Designing a minibinder against cold shock protein CspA

How does a small helical protein grip a surface where aromatic rings lie exposed among charged side chains? Covering a ring removes nonpolar area from water, but covering a nearby charge costs hydration unless a partner replaces the water. This is the problem posed by our target, cold shock protein CspA. All structures and outcomes here are computed, with the effect of each mutation inferred from a predicted interface rather than measured.

The target sequence is MATGTVKWFNSQKGFGFIQPDNGGPDVFVHISAVERAGMSDLREGQKISYEIETDRRSGKSSAGSLQAA

The starting binder, 77 residues long, is SNLSFADEILLRRIFRLMFRQVLEVAREPRVRSREKIDDVADAIIGEYEDKYEGNPELAREIRKLEDRLTDSVYNAL

Co-folded model of the target and the binder:
């Protein structure tokens, strides 16, 4: 479980990035993870709790299991 | 390659469509790093893999385009 701040999110384009609280590189978030969490979008500056998920096809990491922090 | 001639033509069109989509997202100044462009490219590749899941050879060739897609978009910025 990690926490961060939404750096930006564009629901029309379906992607965004989270700035982790502990530093390190921004974490990619796809709108599908937002929808799975029952949310309609993310707002710039929003505090959010997440887990790093790995895509089986690509090996790339992204934010999932989103929760309001 | 194992692709039919028609599928090779389709693959080239798919690449051009993905290029436009990733480039449009990458015009966002906060997406300008190669790492972020690669994340977006991977997501878009996944959407096309899902769309063409009924043609596994084509879907595999689409996945193989990721590095070229990322590099092409990054170099176009």
């Amino acid at each position: 479980m990690a926490t961060g701040t939404v750096k930006w999110f564009n629901s029309q384009k379906g992607f965004g990035f989270i700035q982790p609280d502990n530093g390190g590189p921004d974490v990619f978030v796809h709108i599908s993870a937002v929808e799975r969490a029952g949310m309609s979008d993310l707002r710039e500056g929003q505090k959010i709790s997440y887990e790093i998920e790995t895509d089986r096809r690509s090996g790339k990491s992204s934010a999932g299991s989103l929760q309001a922090a | 390659s194992n692709l039919s001639f028609a599928d090779e033509i389709l693959l080239r069109r798919i690449f051009r469509l993905m290029f436009r989509q990733v480039l449009e997202v990458a015009r966002e100044p906060r997406v300008r790093s190669r790492e972020k462009i690669d994340d977006v490219a991977d997501a878009i590749i996944g959407e096309y893999e899902d769309k063409y899941e009924g043609n596994p050879e084509l879907a595999r060739e689409i996945r193989k385009l990721e590095d070229r897609l990322t590099d092409s978009v990054y170099n176009a910025l």

The target's strands present W8, F15, F17, F28, H30 and K60, and its loops add K13, D26, R57 and S58. The binder meets them mainly with helix 2, the end of helix 1 and the loop between. Each round mutates the best design so far, initially the starting one, and is compared with it.

Round 1 combines R30E and D39N. Binder R30, in the loop, rests on target W8 and forms a salt bridge with target E44. Binder D39, in helix 2, touches target F28 and pairs with target K60. The model expects binding to hold, and the starting design stays. E30 only grazes target K7, and N39 keeps the F28 contact. Both salt bridges go, but binder E66 now pairs with K60, which may compensate.

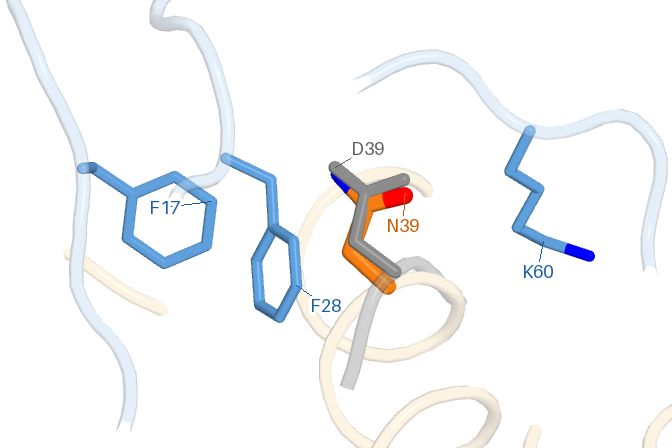
D39N beside target F17, F28 and K60, with the old side chain in gray, the new in orange and target residues in blue. Throughout, dashed lines are the polar contacts of just the one model drawn; only those that persist from model to model count as bonds in the text.

Round 2 makes D42A in helix 2. The aspartate hydrogen-bonds to target S58, touches target K60 and lies near the negative target D55. The predicted result is a gain in binding, and D42A is carried forward. Alanine still touches K60, while binder R63 settles against target R57 and S58. Relief of charge repulsion probably outweighs the lost hydrogen bond.

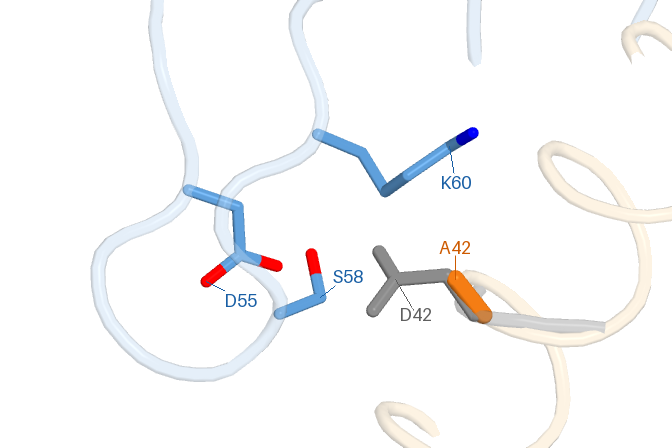
D42A with target D55, S58 and K60.

Round 3 pairs D39H with V40I in helix 2. Here the aspartate lies against target F17 and F28 and bridges to K60, while the valine touches target F15. When both mutations are introduced, modelled binding improves, and both are kept. H39 contacts the same target residues as the aspartate and hydrogen-bonds to the backbone of target S61. I40 stays on F15, and binder D38 and E66 pair with K60. A ring plausibly suits this aromatic patch better than a carboxylate, but this round cannot divide the credit.

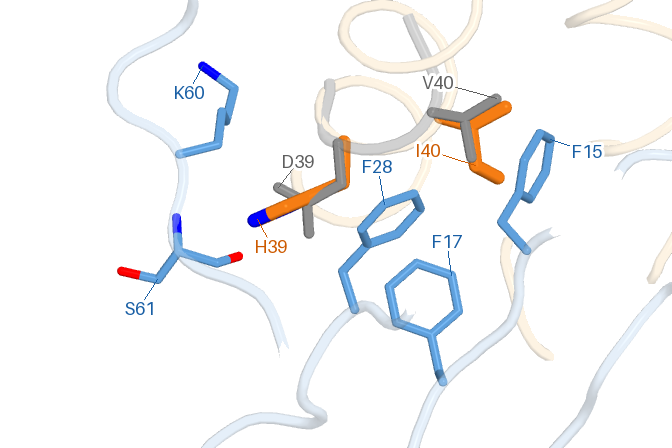
D39H and V40I with target F15, F17, F28, K60 and S61.

Round 4 makes D38S, replacing a helix 2 aspartate that pairs with target K60. The mutation is predicted to preserve affinity and is not adopted. Serine hardly reaches the lysine, so this salt bridge appears dispensable, perhaps because binder E66 also serves K60.

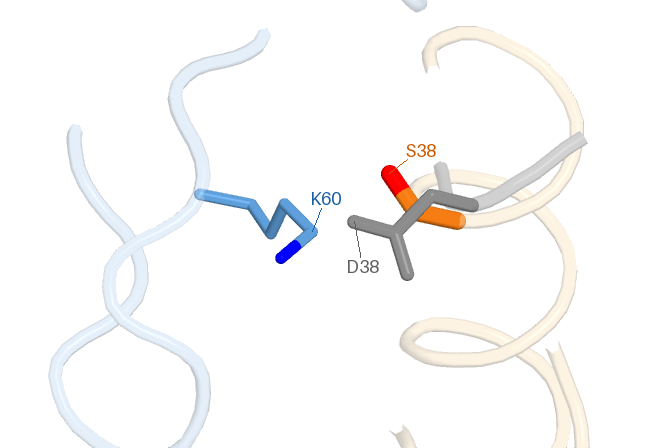
D38S with target K60.

Round 5 combines A42W and E47N in helix 2. The alanine touches target K60, and the glutamate only brushes target K13 and H30. Modelled in the complex, this variant seems a far weaker binder, and it is dropped. W42 reaches target F28, D55, S58 and K60, with a hydrogen bond to S58, while N47 brushes H30. However, binder E28 leaves target W8, and binder V31 and H39 leave target F17. The bulky indole may lever the binder off these rings, although E47N could share the blame.

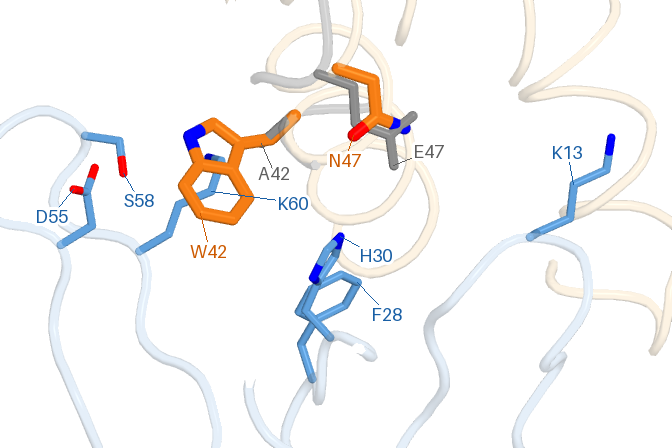
A42W and E47N with target F28, H30, D55, S58 and K60.

Round 6 makes A43I, at a helix 2 alanine that sits on target F28. The computed verdict is strongly detrimental, so alanine stays. Isoleucine touches target F15, F28 and H30, yet binder V31 and H39 lose target F17, and binder E49 no longer lies against target R57. A branched side chain probably holds the helix too far out. One residue can gain contacts at the expense of the whole interface.

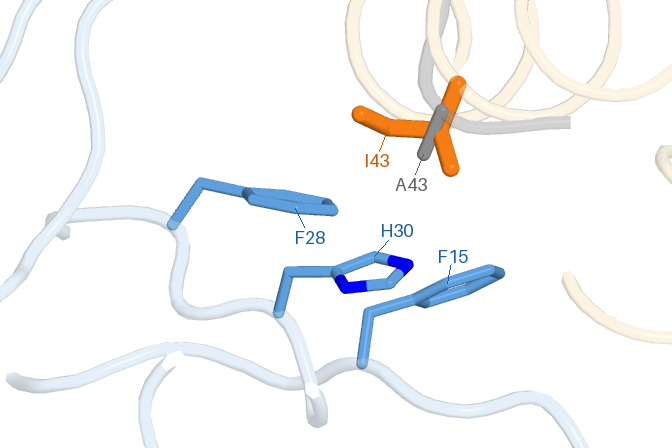
A43I with target F15, F28 and H30.

Round 7 makes P29Y at the end of helix 1, where proline has no consistent contact with the target. The model expects binding to rise sharply, and the variant becomes the best design so far. Tyrosine lies against target W8 and N10 and hydrogen-bonds to N10. Binder E28 and R30 leave W8, while binder I40 gains it and binder A43 gains target F15. Tyrosine likely suits this spot because its ring can cover the exposed indole while it also offers the asparagine a polar partner. Removing proline may free the backbone as well.

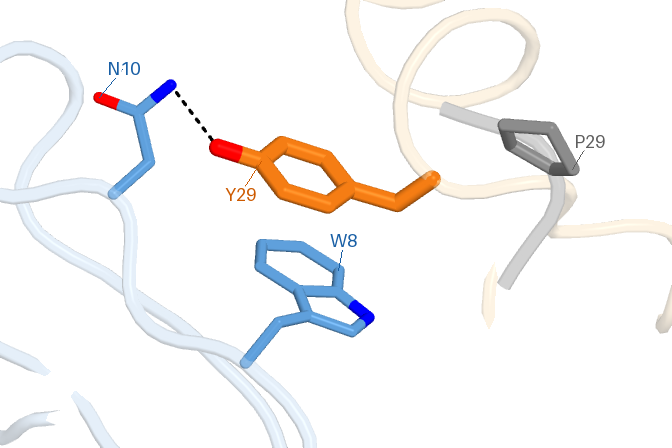
P29Y with target W8 and N10.

Round 8 combines V25I and H39Y. The valine, in helix 1, touches target W8, K13 and F15. The histidine touches target F28 and K60 and bonds to the S61 backbone. The prediction is parity with the best design so far, and neither mutation is kept. Both new residues retain the old contacts, including the hydrogen bond, which probably explains the tolerance.

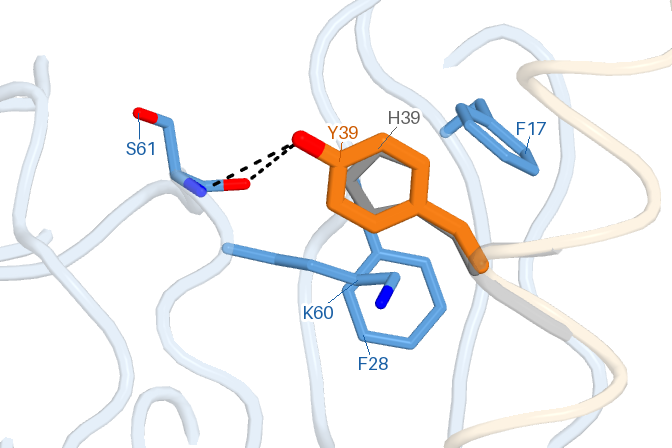
H39Y with target F17, F28, K60 and S61.

Round 9 makes R63Q in helix 3, where the arginine lies near another positive charge, target R57. With glutamine introduced, predicted binding holds steady, and R63 remains. Q63 has no lasting target contact, and the salt bridge from binder E49 to R57 disappears. The repulsion may be weak, or its relief may be offset.

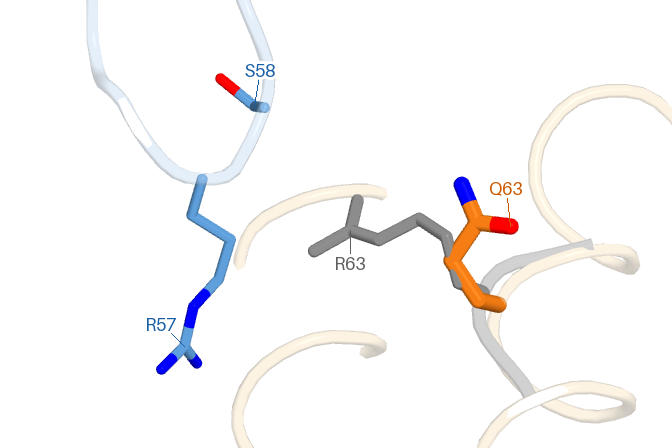
R63Q with target R57 and S58.

Round 10 makes I40V, shortening a side chain that now spans target W8, F15 and F17. Affinity is predicted to be preserved, and I40 stays. Valine loses W8 but still covers both phenylalanines, which seems sufficient. This hints that D39H mattered more in round 3, though the surrounding design has since changed.

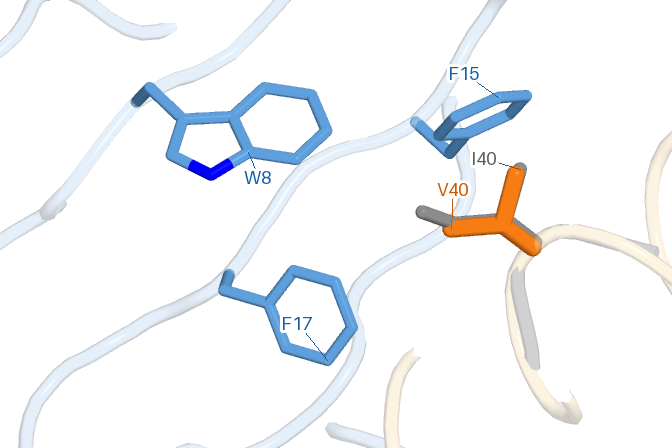
I40V with target W8, F15 and F17.

Round 11 pairs Y29P with H39A. The tyrosine engages target W8 and N10, and the histidine engages target F28, K60 and S61. In the modelled complex the variant looks a much weaker binder and is discarded. Proline makes no lasting contact, and alanine keeps only F28. Binder E28 and R30 return to W8, apparently poor substitutes for tyrosine. Reversing round 7 could explain the loss, so the cost of H39A remains unknown.

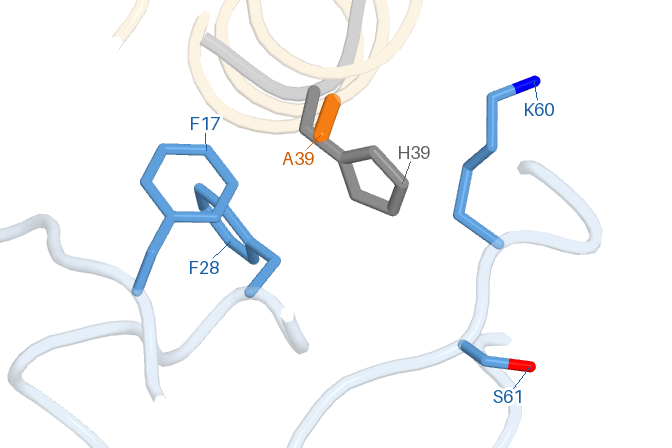
H39A with target F17, F28, K60 and S61.

Round 12 combines I40L and A43L. The isoleucine touches target W8, F15 and F17, and the alanine touches target F15 and F28. The pair is computed to be highly detrimental and is rejected. L40 keeps only F15, L43 trades F28 for target H30, and binder V25 and V31 lose W8. Crowding at position 43 would agree with round 6, although leucine's different branching at 40 may contribute.

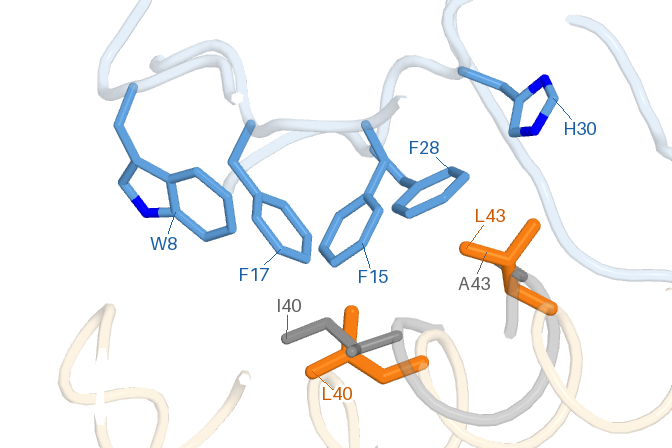
I40L and A43L with target W8, F15, F17, F28 and H30.

Round 13 makes K36N in helix 2. The lysine rests on target F17 and pairs with target D26, but also approaches target K7. The model expects binding to stay level, and K36 is retained. Asparagine keeps the F17 contact. An attraction and a repulsion vanish together and may roughly cancel.

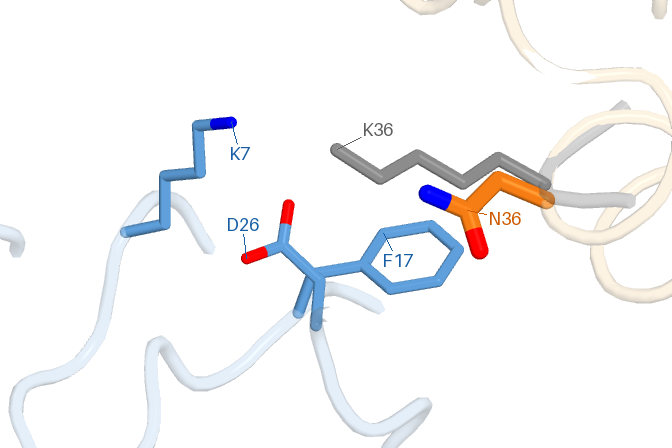
K36N with target K7, F17 and D26.

Round 14 combines Y29P and H39F, replacing the tyrosine on target W8 and N10 and the histidine on target F28, K60 and S61. The predicted result is a large loss of binding, and the pair is set aside. F39 touches F28 and K60 without the backbone hydrogen bond. P29 finds no steady partner, and binder V25 and I40 lose W8. Poorer coverage of that tryptophan is a likely cause, though this round alone cannot separate the mutations.

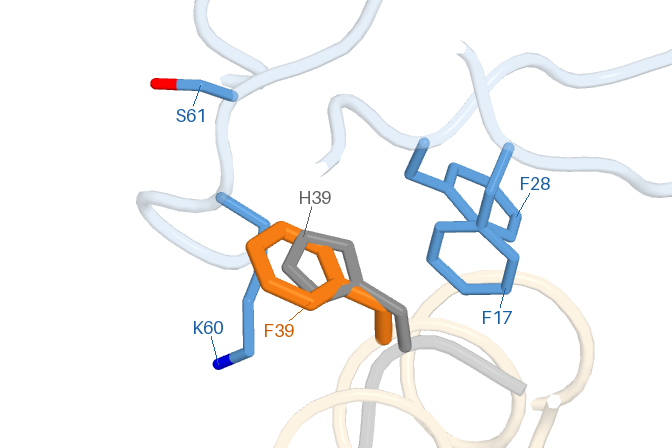
H39F with target F17, F28, K60 and S61.

Round 15 makes E49D, at a helix 2 glutamate that pairs with target R57. When aspartate is introduced, modelled binding is about unchanged, and E49 stays. The shorter side chain loses its hold on the target. The salt bridge probably adds little, as is common where water competes for both charges.

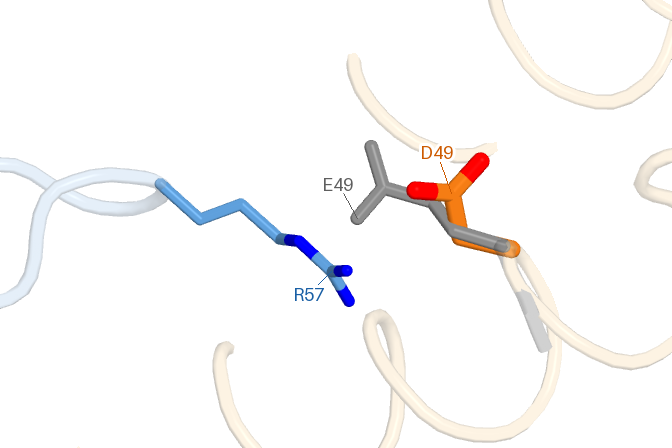
E49D with target R57.

Round 16 makes H39F alone, at the histidine that touches target F28 and K60 and bonds to the S61 backbone. It is predicted to maintain affinity, and H39 remains. Phenylalanine contacts target F17, F28 and K60, so a ring seems able to serve without the hydrogen bond. This points to Y29P as the source of the loss in round 14.

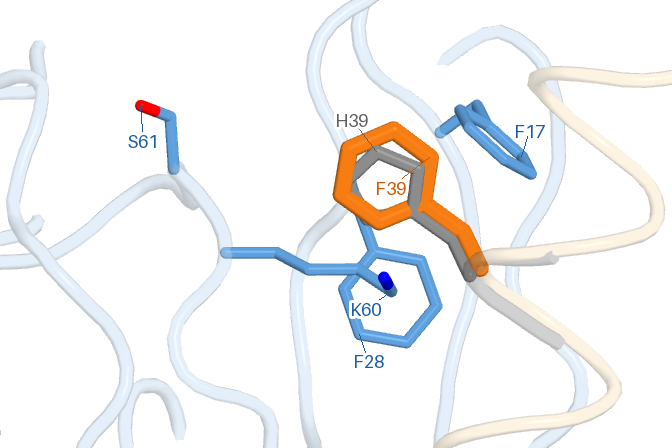
H39F beside target F17, F28, K60 and S61.

Round 17 makes F15Y at the binder's own F15, a helix 1 residue with no regular target contact. Modelled with the target, the variant seems no different as a binder and is not taken up. Tyrosine also finds no partner there, so its hydroxyl presumably has nothing to add.

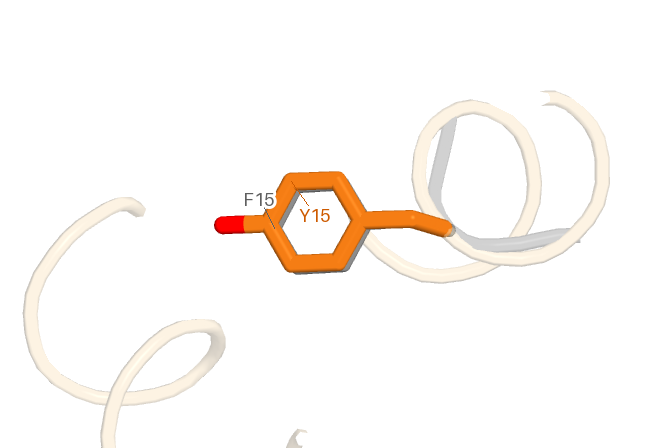
Binder F15Y, with no target residue near enough to draw.

Round 18 makes D38E, lengthening the acid that pairs with target K60. The computed verdict is inconsequential, and D38 stays. Glutamate lies against K60 without a salt bridge, which fits the suggestion from round 4 that this pairing is optional.

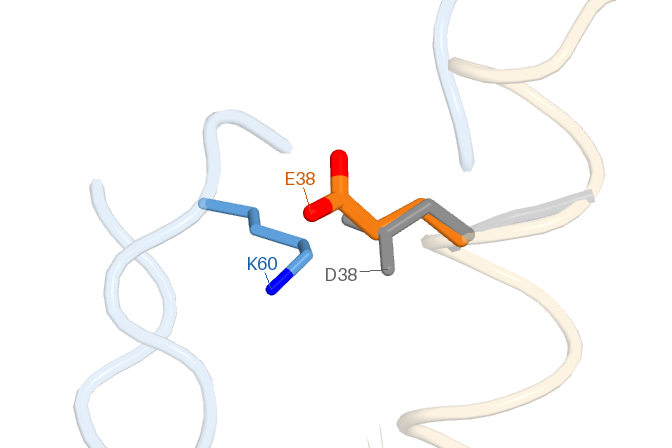
D38E with target K60.

The best design overall is the one from round 7, carrying P29Y, D39H, V40I and D42A. It is predicted to bind far better than the start, and its interface is modelled with confidence.

Its sequence is SNLSFADEILLRRIFRLMFRQVLEVAREYRVRSREKIDHIAAAIIGEYEDKYEGNPELAREIRKLEDRLTDSVYNAL

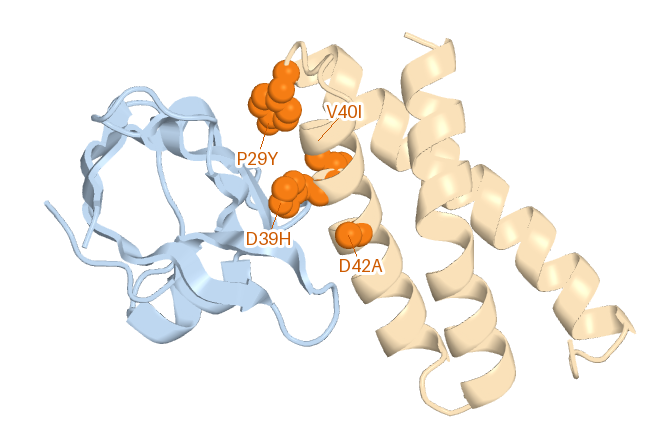
The final complex, with the target in pale blue, the binder in pale orange and the side chains that differ from the start as orange spheres.

What the predictions favor for this target is close coverage of its aromatic rings. The clearest preference is for tyrosine at binder position 29, against target W8 and N10. Position 39 suits a ring against target F28 and K60, with histidine, phenylalanine and tyrosine (tested alongside V25I) faring alike. Valine or isoleucine serves at binder positions 25 and 40, over target F15 and its neighbours. Alanine is favored at 43, where helix 2 meets the rings, and at 42, near target D55.

The predictions argue against proline at binder position 29, aspartate at 42 and bulk at 43, and less certainly against bulk at 42. The salt bridges from binder positions 36, 38 and 49 can each be lost with little predicted effect, so the fit over the rings deserves attention first.